# Substitutions in a nanobody against a LysR-family helix-turn-helix protein

Target, a LysR-family regulatory helix-turn-helix protein from Alphaproteobacteria (possibly a single domain): MKLSHRQIEAFRAIIESGSVTAAAELLFLTQPSVSRLLADLEAELGFALFARIGRSLTPTPEADAC

Starting binder, a 118-residue nanobody (VHH): QVQLVEYGGGSVQAGGYLRLSCVASGSTFSINGMGWYRQAPGKERELVASILRRGITAYADSVKGRFTISRDNAKNTVYLQMNSLKPEDTAVYYCAAIERGDDSFTYWGQGTQVTVSS

A model of the two together, with the target as the first chain:
């Protein structure tokens, strides 16, 4: 399993900011790029990192264990 | 409510350095991101550097290796060390802050002028 620094950074920025849009701006990325980094990280880990509750993204229990 | 005040602007020669600071006051514990924007005359405001509460930093390509953002959480202060300044760095520099959960920066300082002459 190889996790890229950019993927982990995107994940942490989303956790801290609570918003994919904010994380993208803070990292000088587009929102689609952040979403792709997150999807690639999820594929590598084999589990989802966020659940959608309404319009909100909430860390999954598996994400909290990382 | 959060108030941001910038300090440290001024005029320097090309190749010089300046250090900006931004002091945050008020209800600051919901703030999870801070950054520095700049706006040169006739241009759109652009993000230059950002810092998150836990220390993730990022920079615009035009300033990487020259500018360093840092944060002192005890003082609610964010710094921008600007080295190897160039005339194209001339702008009004704004401190900005974003609350957790917001999509965009909602708190802004008044701005501080930075002028770099050749």
């Amino acid at each position: 399993m190889k996790l890229s620094h950019r993927q982990i950074e995107a994940f942490r920025a989303i956790i801290e900011s609570g918003s994919v849009t904010a994380a993208a701006e803070l990292l000088f990325l587009t929102q689609p790029s952040v979403s792709r980094l997150l999807a690639d990280l999820e594929a590598e880990l084999g589990f989802a990192l966020f659940a959608r509750i309404g319009r909100s993204l909430t860390p999954t229990p598996e994400a909290d264990a990382c | 409510q959060v108030q941001l005040v910038e300090y440290g602007g001024g005029s320097v020669q090309a190749g010089g350095y300046l250090r900006l600071s931004c002091v945050a006051s008020g209800s600051t514990f919901s703030i999870n991101g801070m950054g520095w924007y700049r706006q040169a005359p006739g241009k759109e405001r652009e993000l230059v550097a950002s810092i998150l509460r836990r220390g993730i930093t990022a920079y615009a390509d035009s300033v990487k290796g020259r500018f360093t953002i840092s944060r002192d959480n005890a003082k609610n202060t964010v710094y921008l060390q600007m080295n190897s300044l160039k005339p194209e760095d001339t702008a009004v520099y704004y401190c900005a802050a974003i609350e957790r959960g917001d999509d965009s920066f909602t708190y802004w300082g008044q701005g501080t002028q930075v002028t770099v002459s050749s």

The site is largely helical. Initially, the binder's CDR1 and CDR2 loops gather around target E16, its CDR3 reaches target S17 and S19, and its framework covers target E25 and F28. Residues are numbered sequentially along each chain, without an antibody numbering scheme.

All structures and binding outcomes described here are computational predictions, not measurements. Each candidate carries binder substitutions made on the baseline, the best design up to that point.

## 1. G to L at position 101

With G to L at position 101, predicted binding is far weaker than for the baseline. Binder G101 makes a backbone-to-backbone hydrogen bond with target S17, whereas the leucine candidate has no reliable pose. Glycine's flexibility may matter in this starting arrangement.

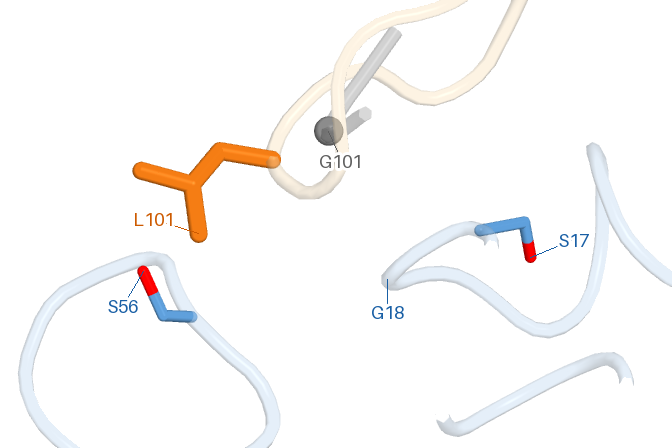
G to L at position 101, with the old side chain gray, the new one orange, and target S17, G18 and S56 blue. Each close-up shows one of several predicted models, with close polar atoms joined by dashes; the text counts only contacts that most of the models share.

## 2. Positions 33, 98 and 101

This candidate combines G to A at position 33, I to Y at position 98 and G to L at position 101, and its predicted binding is stronger. It becomes the baseline.

The pose shifts. Binder A33 gains a backbone hydrogen bond to target E16. Binder Y98 lies against target S17 and L26, where isoleucine only grazes target A22, so the larger ring plausibly fills a gap. Binder L101 gives up glycine's bond to target S17 and has no stable contact. Leucine is thus tolerated in this combination, although the gain cannot be assigned to one substitution.

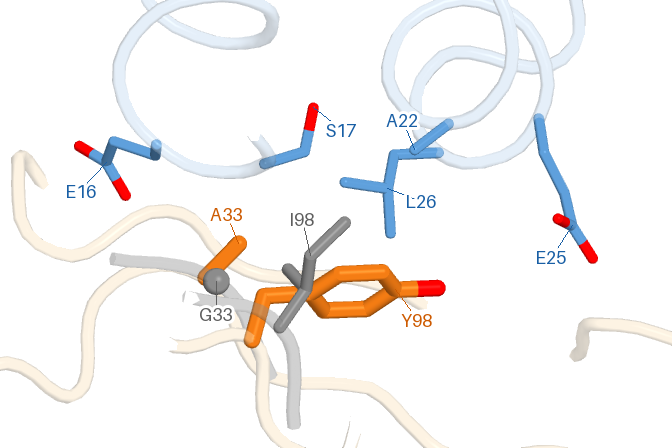
I to Y at position 98 and G to A at position 33 near target E16, S17 and L26, with the old binder overlaid on the new pose.

## 3. L to E at position 52

With L to E at position 52, the binder's modelled hold is far weaker. Binder L52 rests against target R12, A13 and E16, and its replacement leaves no dependable pose. Glutamate probably puts a poorly solvated charge beside the acidic target E16.

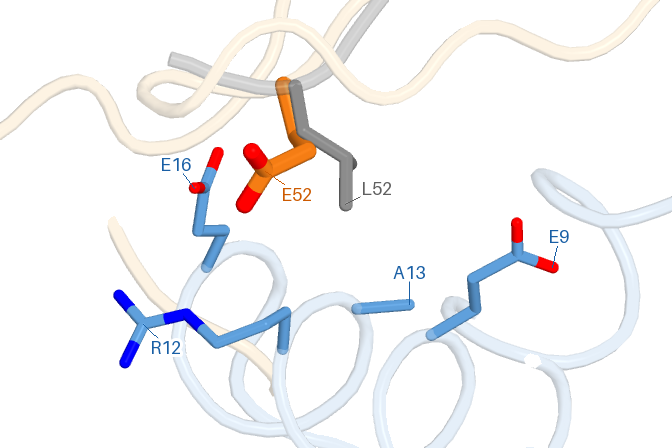
L to E at position 52, overlaid on the baseline pose near target R12, A13 and E16.

## 4. D to E at position 102

With D to E at position 102 in place, computed binding is far weaker. Binder D102 only brushes target S56, while E102 has no stable contact and the binder adopts a different pose. The contacts do not explain so large an effect from one added methylene.

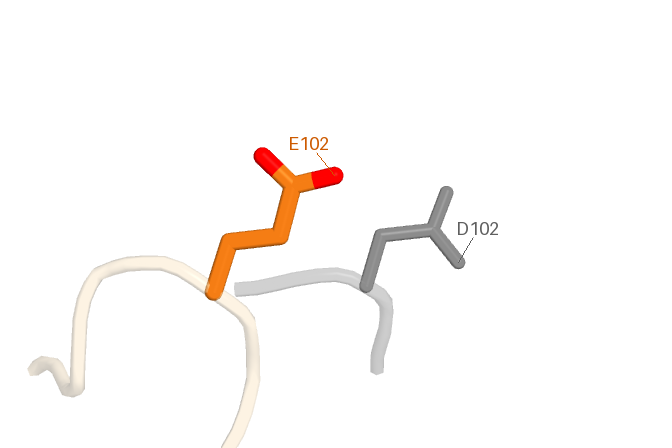
D to E at position 102, with the old binder overlaid on the new pose and no target residue close enough to draw.

## 5. Positions 50, 103 and 104

Assessed here are S to F at position 50, D to S at position 103 and S to F at position 104, and predicted binding is far weaker. Baseline serines 50 and 104 hydrogen-bond to the backbones of target L26 and S17, respectively. Phenylalanine lacks their hydroxyl and adds bulk, which may explain why no credible pose emerges.

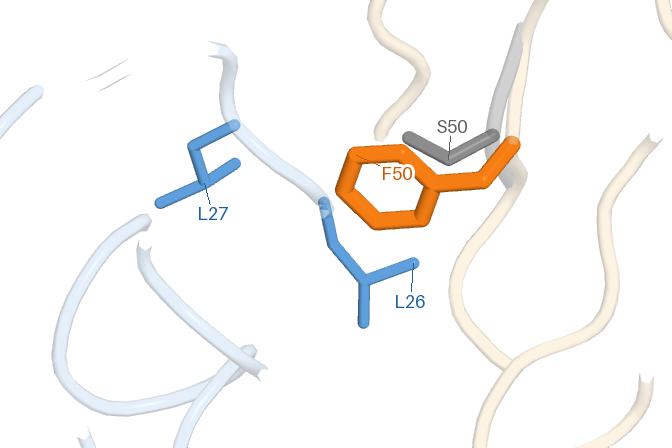
S to F at position 50, overlaid on the baseline pose near target L26 and L27.

## 6. Y to K at position 98

In the candidate with Y to K at position 98, the expected hold is far weaker, and placement becomes uncertain. A flexible, charged lysine is presumably a poor replacement for a ring lying against target S17 and the hydrophobic L26.

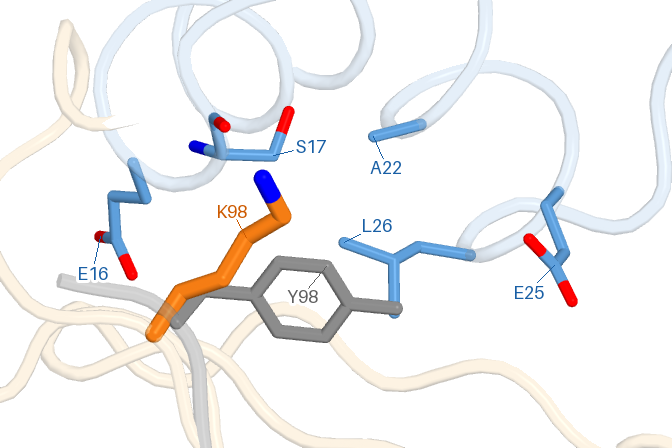
Y to K at position 98, overlaid on the baseline pose near target S17, A22 and L26.

## 7. Y to I at position 98

With Y to I at position 98, predicted binding is far weaker. The pose shifts, and binder I98 meets target F28 instead of S17 and L26. Hydrogen bonds from binder A33 to target E16 and from binder R100 to target I15 also disappear. This reversion isolates the tyrosine, which appears to help seat the wider interface.

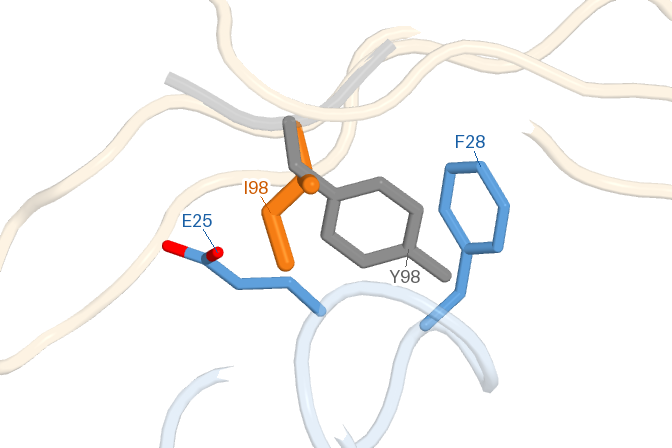
Y to I at position 98 near target E25 and F28, with the old binder overlaid on the new pose.

## 8. Positions 33, 54 and 100

This candidate carries A to H at position 33, R to D at position 54 and R to F at position 100, and its computed binding is far weaker. No reliable pose results. Binder R100 donates hydrogen bonds to the backbone of target I14, I15 and L57, which a phenyl ring cannot do. Crowding by histidine near target E16 may also contribute.

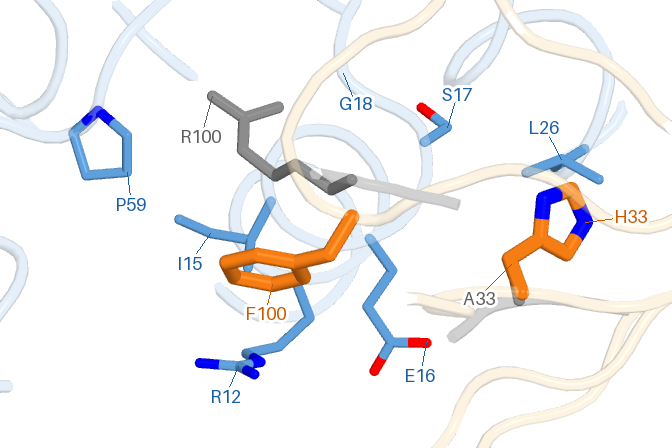
R to F at position 100 and A to H at position 33, overlaid on the baseline pose near target I15, E16 and P59.

## 9. Positions 52, 98 and 100

With L to H at position 52, Y to L at position 98 and R to M at position 100, the modelled hold is far weaker. The pose is unresolved. Possible causes include added polarity against target A13, loss of the ring against target L26, and loss of arginine's bonds to the target backbone.

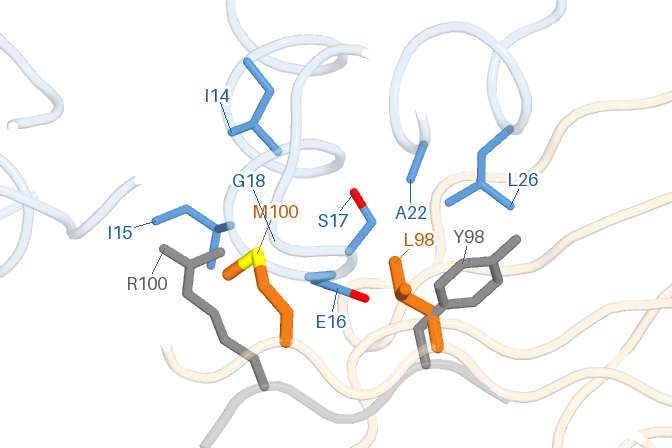
R to M at position 100 and Y to L at position 98, overlaid on the baseline pose near target I15, S17 and L26.

## 10. R to G at position 54

With R to G at position 54 in place, predicted binding is about the same, and the baseline is retained. Binder R54 lies against the like-charged target R12 and bonds through its backbone to target E16, which glycine only skims. Lost contact and relieved repulsion may roughly cancel.

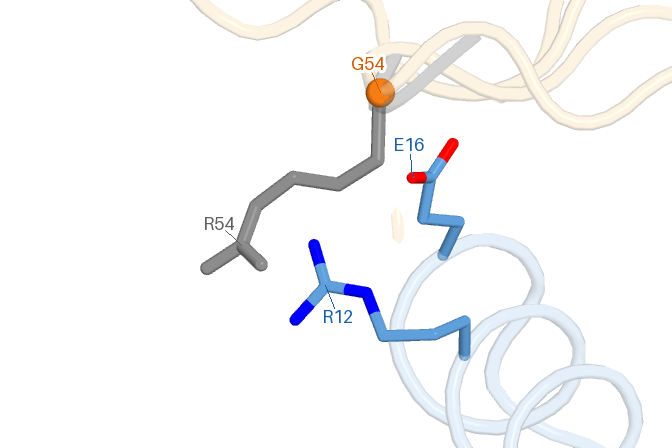
R to G at position 54, with target R12 and E16.

## 11. Positions 52, 58 and 104

Assessed here are L to I at position 52, A to S at position 58 and S to T at position 104, and expected binding is far weaker. These conservative substitutions leave no trustworthy pose. Branching near the backbone at binder positions 52 and 104 may spoil a close fit, or serine may suit the nonpolar target L27 and F28 poorly.

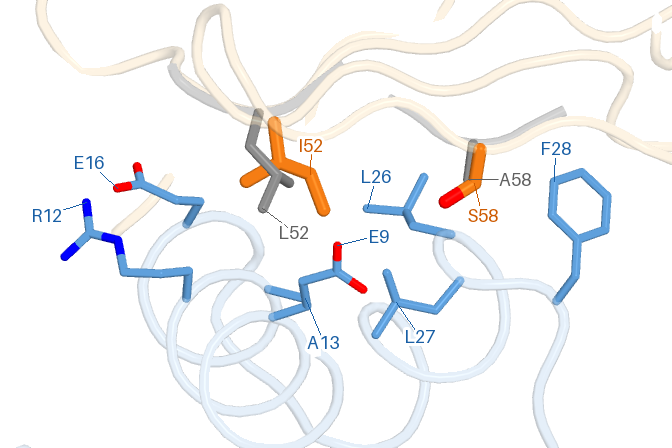
L to I at position 52 and A to S at position 58, with target R12, A13, L27 and F28.

## 12. Positions 32, 98 and 100

With N to Y at position 32, Y to W at position 98 and R to H at position 100, the computed hold is far weaker. The new residues still touch target E16, L26 and I15, respectively. However, binder position 98 loses target S17, position 100 loses its bonds to the target backbone, and binder A33 no longer bonds to target E16. The remaining packing apparently cannot compensate.

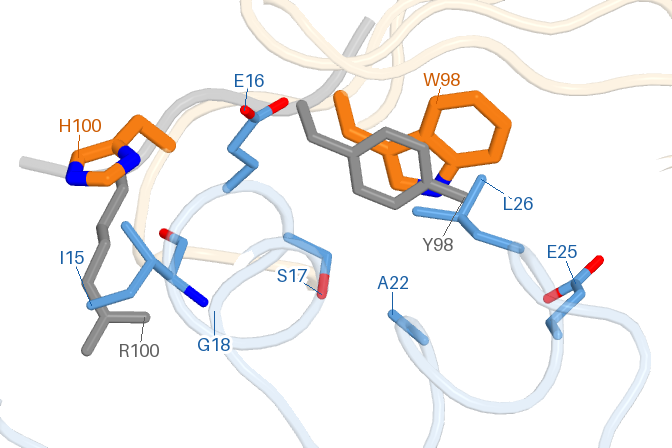
R to H at position 100 and Y to W at position 98, with target I15, S17 and L26.

## 13. Positions 33, 53 and 98

With A to L at position 33, R to W at position 53 and Y to E at position 98, predicted binding is far weaker. The binder cannot be placed reliably. Baseline residues 33 and 53 bond to target E16 through their backbones, an approach that bulkier side chains could obstruct. Glutamate would also bring charge against target L26.

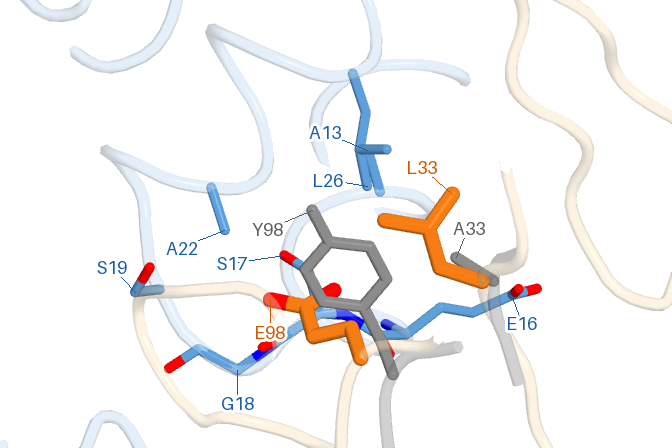
Y to E at position 98 and A to L at position 33, overlaid on the baseline pose near target E16, S17 and L26.

## 14. Positions 32, 50 and 54

This candidate has N to S at position 32, S to V at position 50 and R to H at position 54, and its modelled binding is far weaker. No convincing pose is found. Valine cannot reproduce the hydrogen bond from binder S50 to target L26, a plausible cause that is not tested alone.

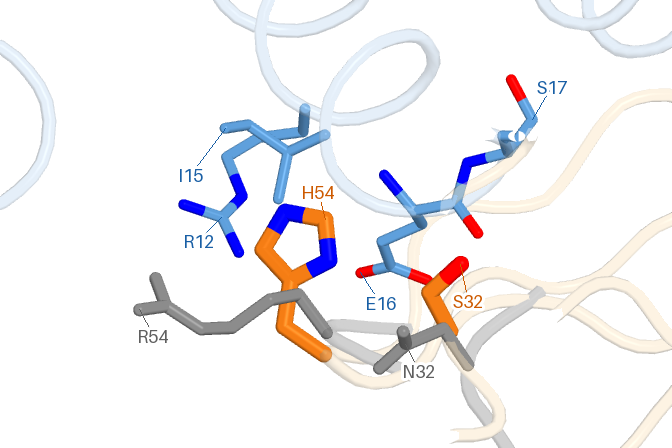
R to H at position 54 and N to S at position 32, overlaid on the baseline pose near target R12 and E16.

## 15. N to G at position 32

With N to G at position 32, the predicted hold is stronger, and this candidate becomes the baseline. Binder position 32 loses most of its contact with target E16, but binder A33 gains packing and a backbone-to-backbone hydrogen bond there. Binder L101 gains a similar bond with target I15, while binder R100 loses its bonds to target I15 and L57 and its contact with target P59. Removing the side chain probably lets the two main chains approach more closely.

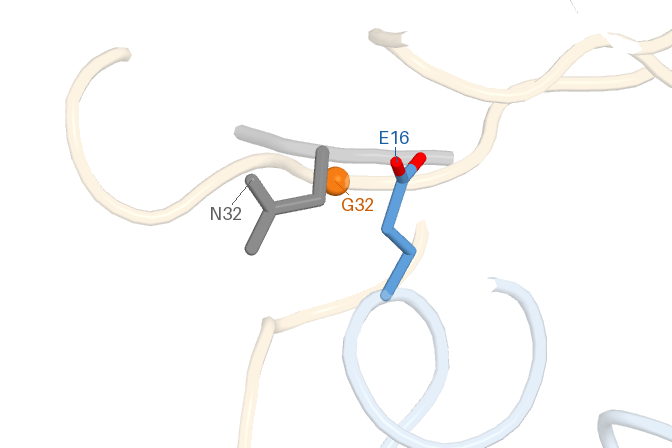
N to G at position 32, with target E16.

## 16. Positions 54, 56 and 58

With R to Y at position 54, I to L at position 56 and A to R at position 58, computed binding is stronger, and all three are carried forward.

Binder Y54 keeps the contacts with target R12 and E16 without the like charge. Binder L56 touches target E9 but no longer R12. Binder R58 adds a salt bridge with target E9 while still lying against target L27 and F28, presumably through its aliphatic stem. Better charge matching is a likely explanation, although the contributions are not separated.

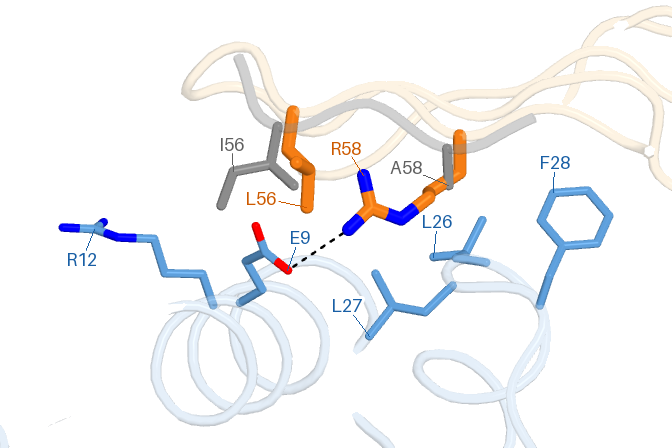
A to R at position 58 and I to L at position 56, with target E9, R12, L27 and F28.

## 17. Positions 56, 59 and 102

Assessed here are L to D at position 56, Y to T at position 59 and D to M at position 102, and predicted binding is weaker. Binder D56 forms a salt bridge with target R12 but sits near the like-charged target E9. Binder M102 gains packing against target S56 and T58, and binder position 59 stays marginal. Repulsion and lost packing at target E9 may outweigh the gains.

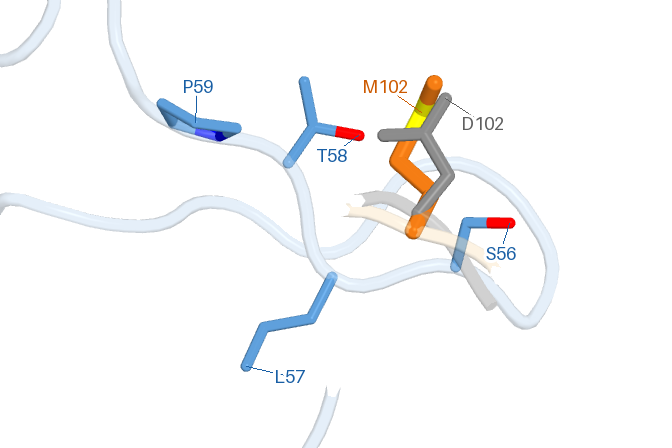
D to M at position 102, with target S56, L57, T58 and P59.

## 18. Positions 32, 50 and 52

With G to N at position 32, S to N at position 50 and L to T at position 52, the expected hold is far weaker. No dependable pose remains. Besides reversing the favorable glycine substitution, this candidate may crowd target L26 and reduce nonpolar contact around target A13.

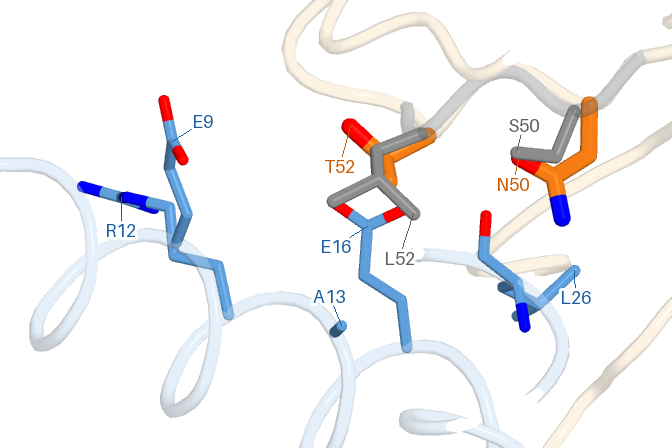
L to T at position 52 and S to N at position 50, overlaid on the baseline pose near target A13, E16 and L26.

## Final design

Candidate 16 is the best overall, with predicted binding far stronger than that of the starting design and a confidently modelled interface. It differs from the start at binder G32, A33, Y54, L56, R58, Y98 and L101.

Final sequence: QVQLVEYGGGSVQAGGYLRLSCVASGSTFSIGAMGWYRQAPGKERELVASILRYGLTRYADSVKGRFTISRDNAKNTVYLQMNSLKPEDTAVYYCAAYERLDDSFTYWGQGTQVTVSS

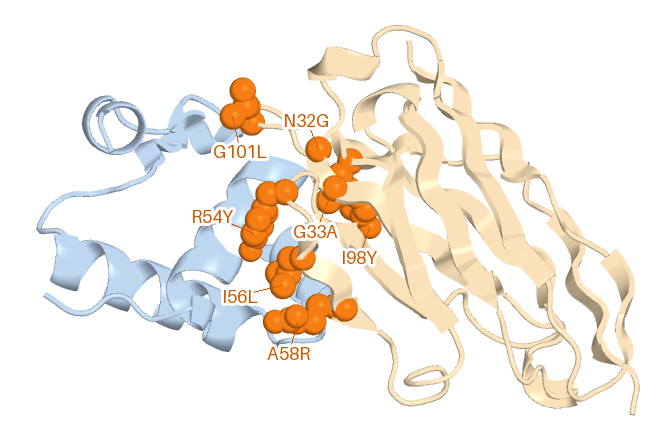
The final complex, with the target pale blue, the binder pale orange, and side chains that differ from the start as orange spheres.

## What the predictions favor

The predictions favor a close backbone approach to target I15 and E16, made by binder residues 33, 53, 54 and 101, with small side chains at positions 32 and 33. Single substitutions support glycine at binder position 32, leucine at 52 against target R12, A13 and E16, and tyrosine at 98 over target S17, A22 and L26.

Around this core, binder Y37, L47 and A60 cover target E25, L26 and F28, although they are never varied. Combined substitutions suggest keeping small hydrogen-bonding serines at binder positions 50 and 104, uncharged residues at 54 and 56, and arginine at 58 to pair with target E9.

The predictions disfavor glutamate at binder positions 52 and 102, and lysine or isoleucine at 98. Less directly, they argue against bulk at 33, 50 and 104 and an acidic residue beside target E9. These preferences depend on context, since binder L101 greatly weakens predicted binding alone yet belongs to the final interface.